Editing a minibinder against a DUF3786 domain-containing protein

The target was a DUF3786 domain-containing protein with the sequence: MEGQNMKESIGEIIESAKELFKSKGWGRNPQEINKIGCSWFAMTIAYEIGDEATLQESSDVDGDDILTPHMWVIYKNKCYDAETPDGVDDYLELPIFKRMKKRDLKKFMEKRKKVSPKNNK

The starting minibinder was: MEELLEFFLENVDFSDEEDITKQLKRIAAEVKEMLKSTSPKEVIREVRRALIEVFSERLENVDEKELEKIFSFVRQVLSLIIKIVKESEKQ

Predicted complex (target, then binder):
């Protein structure tokens, strides 16, 4: 168990990345990380996870720029960011999107139903 | 990709909007070239690796103003690459 860390869980990878970011001054807490460094954080944890992790961002899913700008990781059908070490099934459950005004979130969800067949069920 | 990013890190003023735009165009051209022989997933992975390799040491010794500029550039690169890959998958 020496030489390579034992962290195979994504939760442990995210906790380690948060501590690294804090120690480097790249965000004192997960909310700050998501405010200024979400892309570097997402890239960092995706790199540590490996080949199965992909990056997704607001502009990938939002043609009308309604969502807060953000970038997160997709791994095994769950979304992760600095505030979300346990993952969520829908990116709209990420805390940064939950903090959006309800009017704006409703507007986006209505448009998502029209455009994305995955969400028509 | 690593060599292009190293050149950018050593030679480009992050305050110079025109220069950043020029480098983003060069990165876009490189990504499009990589897609001719490399899968979209592998292209994104290679760019992530290259960004980490080139910028990790630089980020340890920068003030807050430069940190913000580098994070902004990294975001622009990742956004650009995701867009290019997404468009390539429509073909």

Every structure and effect on binding described here was computed by a prediction model rather than measured.

The first mutant was E53→F/V74→M/S79→Y. Binder E53 had no steady contact, V74 rested on target W40, and S79 hydrogen-bonded to target E57. It was expected to be a much weaker binder than the start. No reliable complex emerged, perhaps because larger side chains crowded the interface, though no single edit could be blamed.

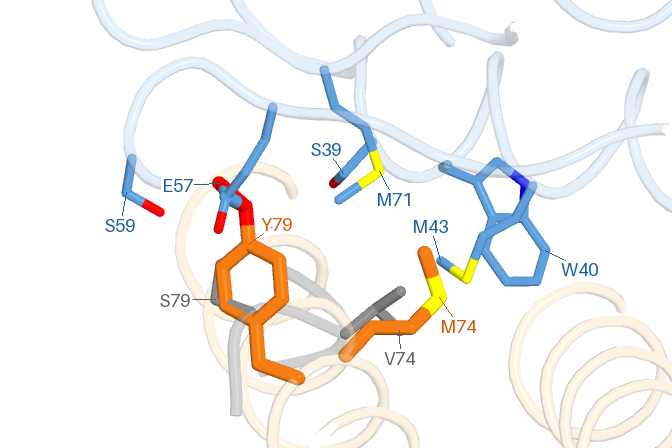
S79→Y and V74→M near target W40 and E57, with old side chains gray, new ones orange and target residues blue. Here and below, any dashes link polar atoms that lie close in one sampled model; the text counts only contacts that most of the models share.

L51→K changed a leucine in the binder's third helix that lay against target M43. The prediction was for a far weaker binder, with no dependable placement on the target. A charged lysine was probably a poor partner for the nonpolar methionine.

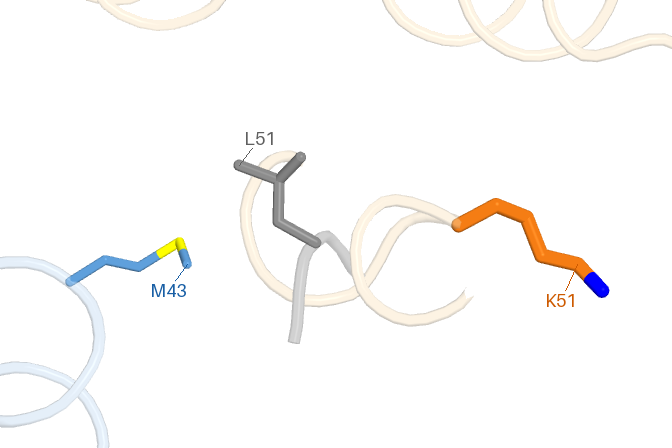
L51→K beside target M43, overlaid on the earlier pose.

F71→V/L78→Y/K86→M altered the fourth helix. F71 had touched target W26, G37 and W40, L78 had touched target S39, M43, L55 and M71, and K86 had formed a salt bridge with target D60. A much weaker binder was expected. The model found no convincing complex, plausibly because two nonpolar anchors and a charge pair were disturbed together.

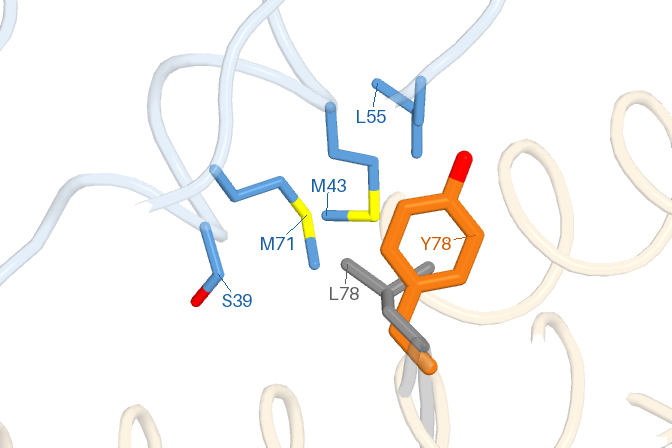
L78→Y among target S39, M43, L55 and M71, overlaid on the earlier pose.

In K32→R/E60→D/L67→R, binder K32 had no steady contact, E60 leaned on target K24 and formed a salt bridge with it, and L67 lay on target W26. This mutant was expected to be a stronger binder and became the current lead. Binder D60 kept the salt bridge, R67 still covered W26, and R32 remained out of contact. V74 gained target M43, while L59 lost a backbone hydrogen bond to W26. Arginine can stack favorably on tryptophan, but the credit could not be divided among the edits.

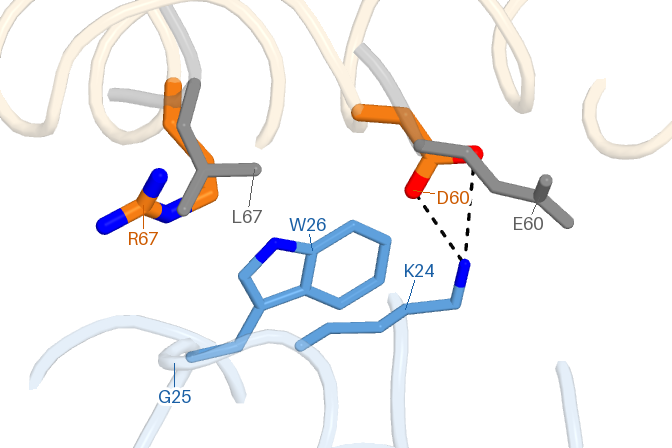
L67→R and E60→D near target K24, G25 and W26.

R67→Q replaced the arginine on target W26. The model predicted a weaker binder than the current lead. Glutamine only grazed target K24, G25 and W26, suggesting that it lacked the reach to cover the ring.

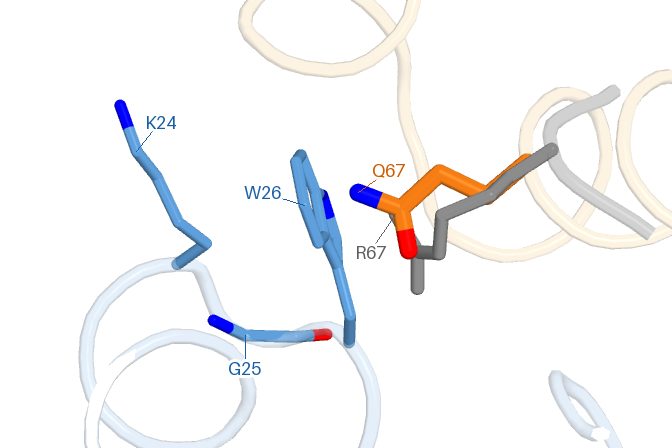
R67→Q near target K24, G25 and W26.

R67→F put an aromatic ring in place of that same arginine on W26. It too was expected to be a weaker binder. Phenylalanine contacted target G25, W26 and I36, so coverage alone was evidently insufficient. Arginine's combination of length and a flat, charged tip may have suited this spot better than either substitute.

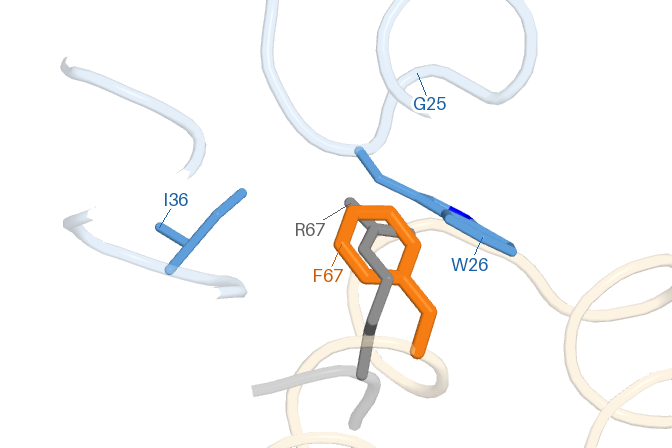
R67→F near target G25, W26 and I36.

R75→G removed a fourth-helix side chain that had rested on target S39. Expected to be a stronger binder, this mutant took over as the current lead. Glycine only brushed target S39 and M71. Although glycine usually destabilizes helices, losing the bulky arginine may have let this one settle closer to the target.

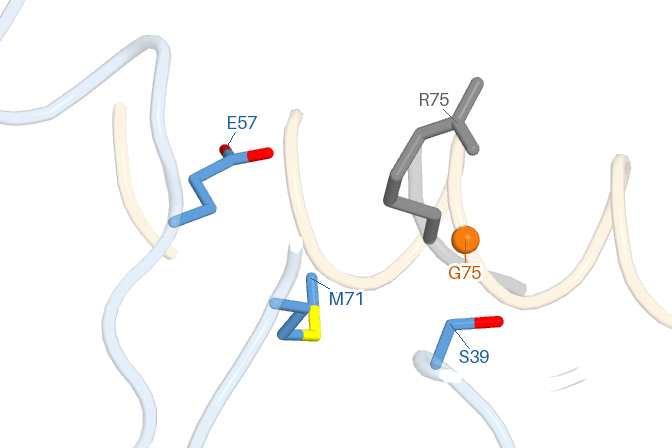
R75→G near target S39, E57 and M71.

Next came R48→N/I52→L/I82→F. Binder R48 had lain against target M43 and A46, I52 against target M43 and Y47, and I82 against target L55. The forecast was a far weaker binder. No trustworthy complex remained, possibly because three closely fitted side chains changed shape at once.

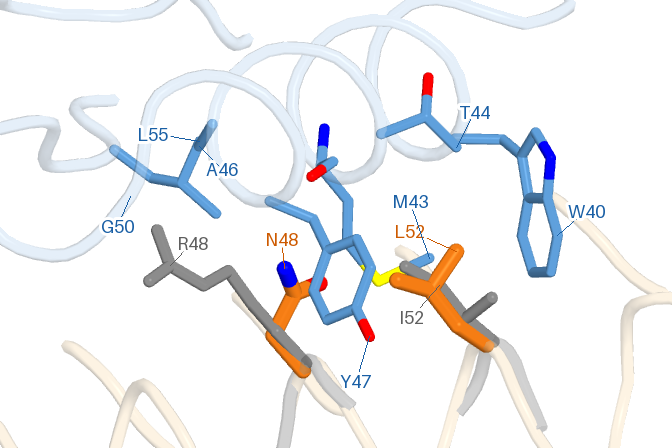
R48→N and I52→L near target M43, A46 and Y47, overlaid on the earlier pose.

L59→F/V74→W/K86→N changed a leucine on target W26 and W40, a valine on target W40 and M43, and a lysine that by then hardly reached target D60. This mutant was expected to be a much weaker binder. It could not be placed reliably, and two added rings may have overfilled the space around W40.

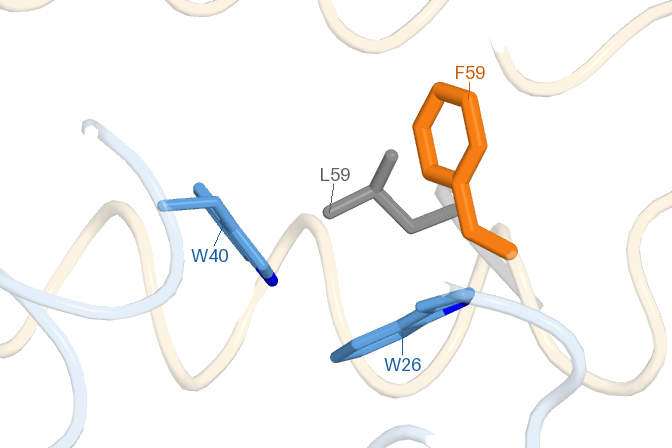
L59→F beside target W26 and W40.

S79→R replaced the serine hydrogen-bonded to target E57. It was expected to bind about as well as the current lead and was not kept. Arginine lay against E57 without forming a salt bridge, while binder K86 regained its bridge to target D60. These changes may have offset the lost hydrogen bond.

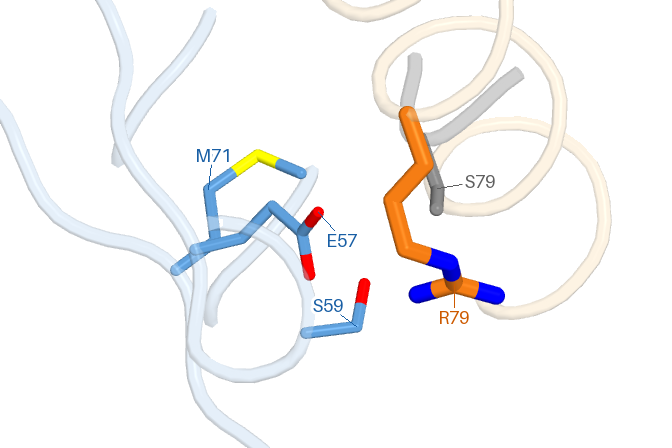
S79→R near target E57, S59 and M71.

R45→K/L51→M/D60→N touched binder R45's salt bridge to target D51, L51's contact with target M43, and binder D60's salt bridge to target K24. A weaker binder was predicted. K45 kept its bridge and M51 still met M43, but N60 offered K24 only a hydrogen bond. Losing that charge pair was one plausible cause, though it was not tested alone.

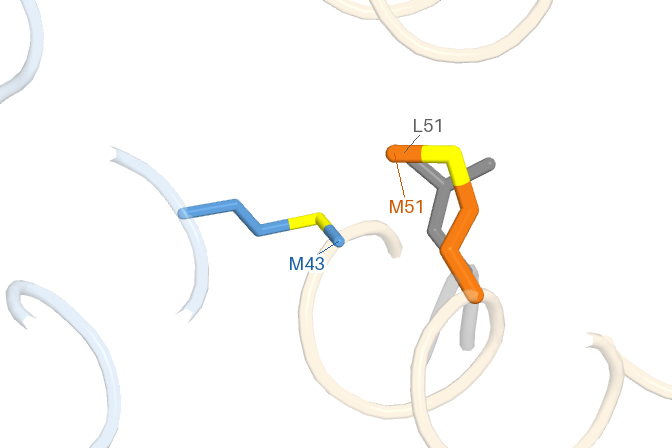
L51→M beside target M43.

D60→E/R67→L/G75→R restored three starting residues. Binder D60 had paired with target K24, R67 had covered target W26 and now also hydrogen-bonded to the backbone of target G25, and G75 had skimmed target S39 and M71. The mutant was expected to be a far weaker binder. E60 still bridged to K24, L67 met W26 without the G25 bond, R75 returned to S39, and L59 recovered its backbone bond to W26. With R32 still present, the drop suggested that the earlier gains came mainly from these interface positions.

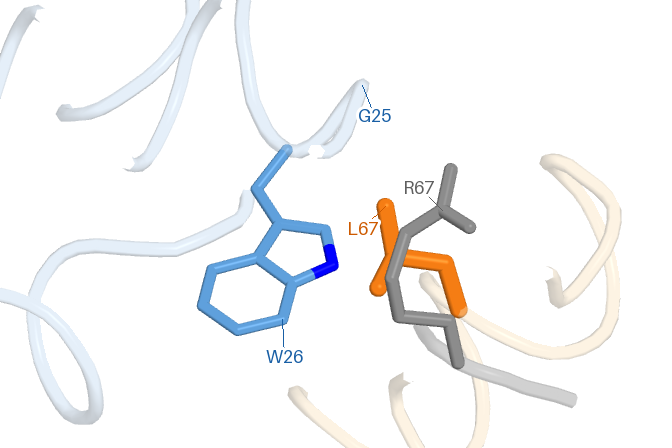
R67→L near target G25 and W26.

L51→M/L59→M/R67→K made conservative swaps at L51 on target M43, L59 on target W26 and W40, and R67 on target G25 and W26. The outcome was a binder predicted to be weaker. M51 and K67 preserved their predecessors' contacts and K86 bridged to target D60, but M59 no longer reached W40. That gap may have mattered, although the other edits could also have contributed.

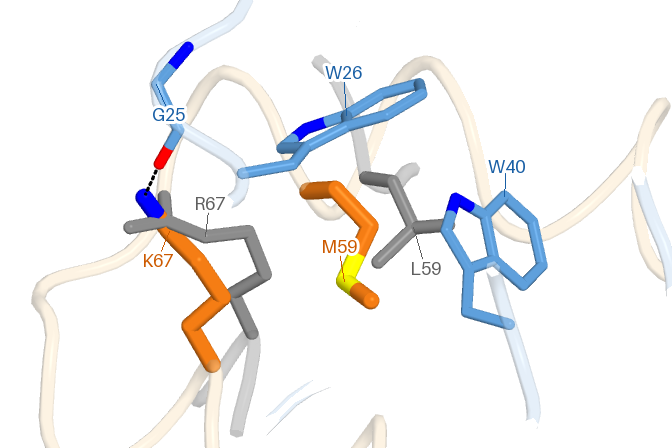
L59→M and R67→K near target G25, W26 and W40.

F71→I replaced the ring that sat against target W26, G37 and W40, at a position with a backbone hydrogen bond to target S39. A much weaker binder was expected. No credible complex formed, echoing the earlier mutant that included F71→V. A smaller, branched side chain probably could not span the two tryptophans.

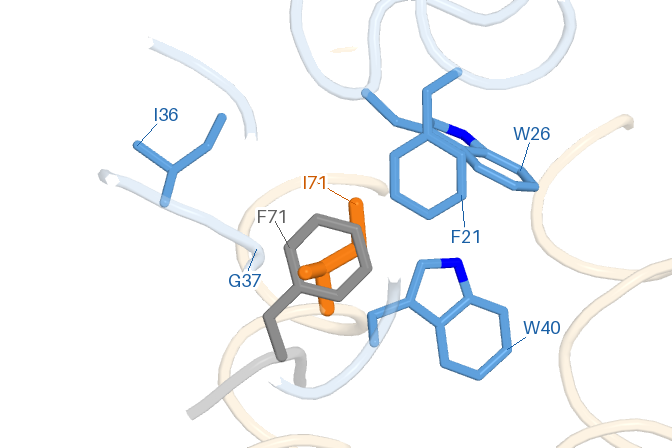
F71→I among target F21, W26, I36, G37 and W40.

L78→N changed the leucine that contacted target S39, M43, L55 and M71. This was expected to be a weaker binder. Asparagine held on to M71 alone, and binder I82 lost target L55. The short polar side chain apparently left this patch poorly covered.

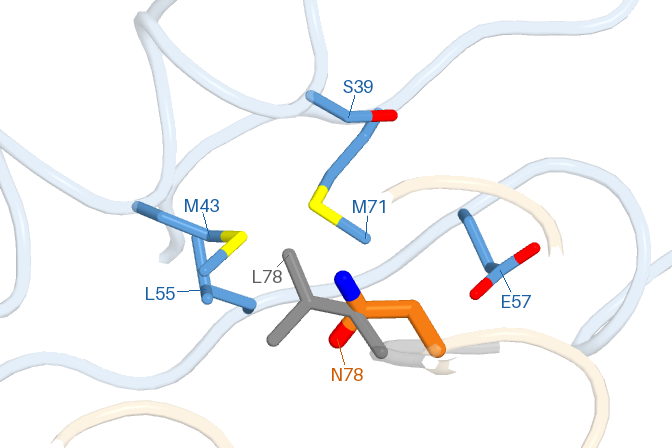
L78→N among target S39, M43, L55 and M71.

S56→V altered a third-helix serine that was only just in reach of target W40. The model again pointed to a weaker binder. Valine made equally marginal contact, so the contacts did not explain the decline.

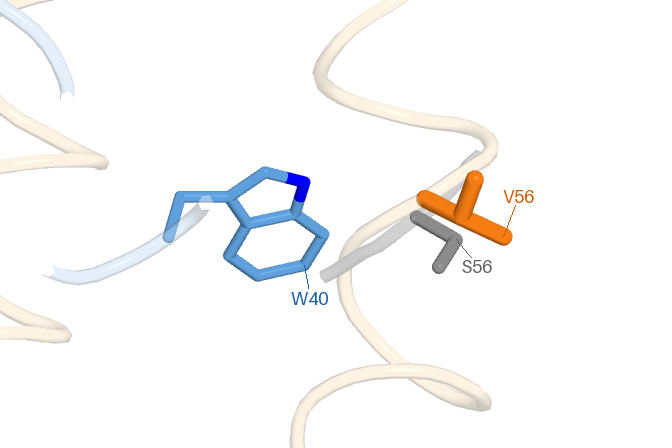
S56→V near target W40.

L78→E put an acidic residue in place of the leucine on target S39, M43, L55 and M71. The mutant was expected to be a much stronger binder and became the current lead. Glutamate kept M43, L55 and M71, perhaps because it reached farther than asparagine. Binder R45 traded its salt bridge to target D51 for contact with target Y47, R67 lost its G25 bond, and V74 lost M43. E78 made no salt bridge, and these contacts did not account for so large a gain.

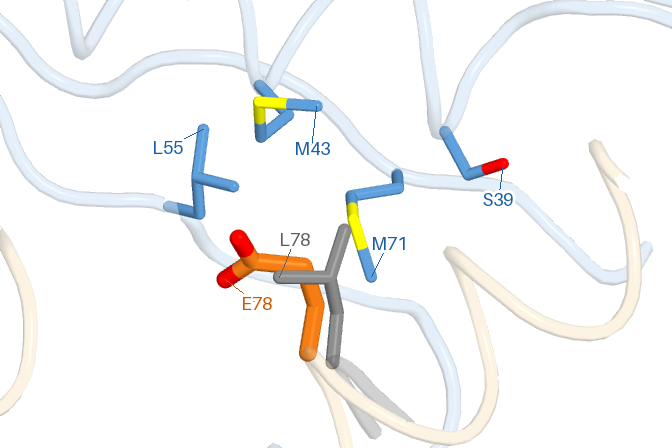
L78→E among target S39, M43, L55 and M71.

L59→A shortened the leucine that lay on target W26 and W40. The expected result was a far weaker binder. The model could no longer position it with confidence, probably because alanine left a hole beside the tryptophans. Phenylalanine and methionine had also fared poorly here, though only alongside other edits.

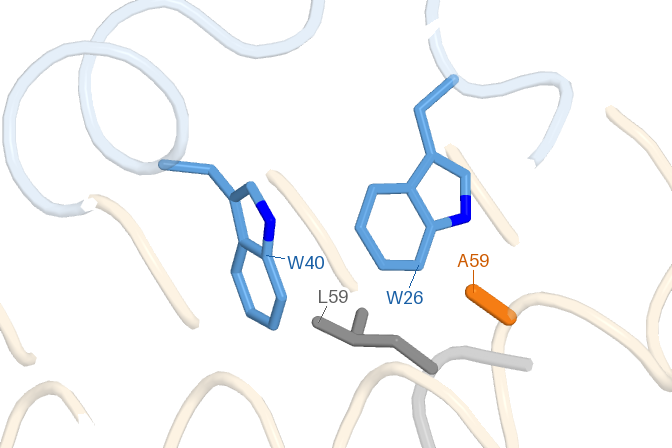
L59→A beside target W26 and W40.

L51→Y enlarged the leucine on target M43. It was expected to be a much weaker binder. Tyrosine reached target W40 as well as M43, I52 gained W40, and V74 regained M43, but R45 lost target Y47 and R48 lost both M43 and Y47. The bulky ring may have tilted the third helix away from Y47.

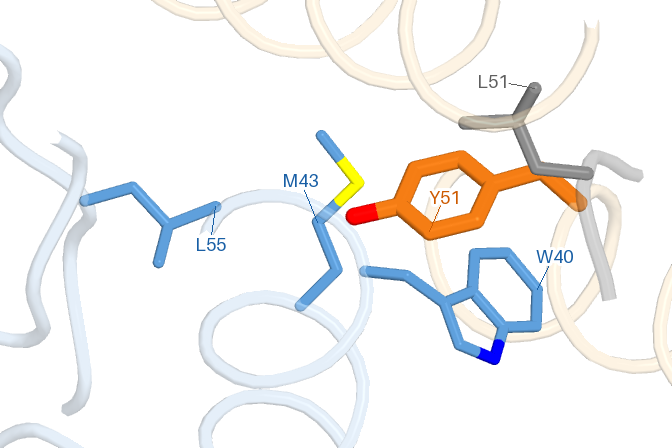
L51→Y near target W40, M43 and L55.

The best design overall carried K32→R/E60→D/L67→R/R75→G/L78→E. It had a confidently modelled interface and was expected to be a much stronger binder than the start.

Its sequence was: MEELLEFFLENVDFSDEEDITKQLKRIAAEVREMLKSTSPKEVIREVRRALIEVFSERLDNVDEKEREKIFSFVGQVESLIIKIVKESEKQ

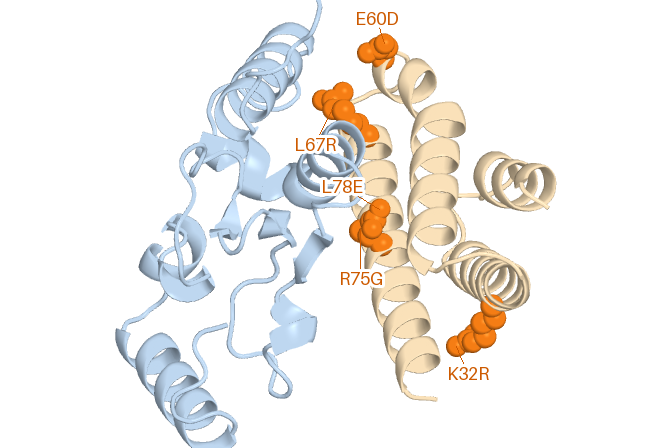
The final complex, with the target pale blue, the binder pale orange and side chains that differ from the start as orange spheres.

The predictions favored a binder whose third and fourth helices fitted closely around target W26, W40, M43 and Y47. They favored an aromatic ring at binder position 71 and leucine at 59 against the tryptophans, leucine at 51 against M43, and a long, charged arginine at 67 over W26. Binder R48, I52, F55, V74 and I82 completed this surface, although none was tested alone. On the fourth helix, glycine was preferred to arginine at 75, and glutamate to leucine or asparagine at 78, facing target M43, L55 and M71.

Around this core, the best model paired binder D60 with target K24, binder K86 with target D60, and binder S79 with target E57, where arginine did about equally well. The predictions argued against shrinking positions 59 or 71, placing lysine or tyrosine at 51, putting glutamine or phenylalanine at 67, or using valine at 56. Mutants that added aromatic bulk at the interface were consistently expected to be weaker binders, even when they touched more of the target.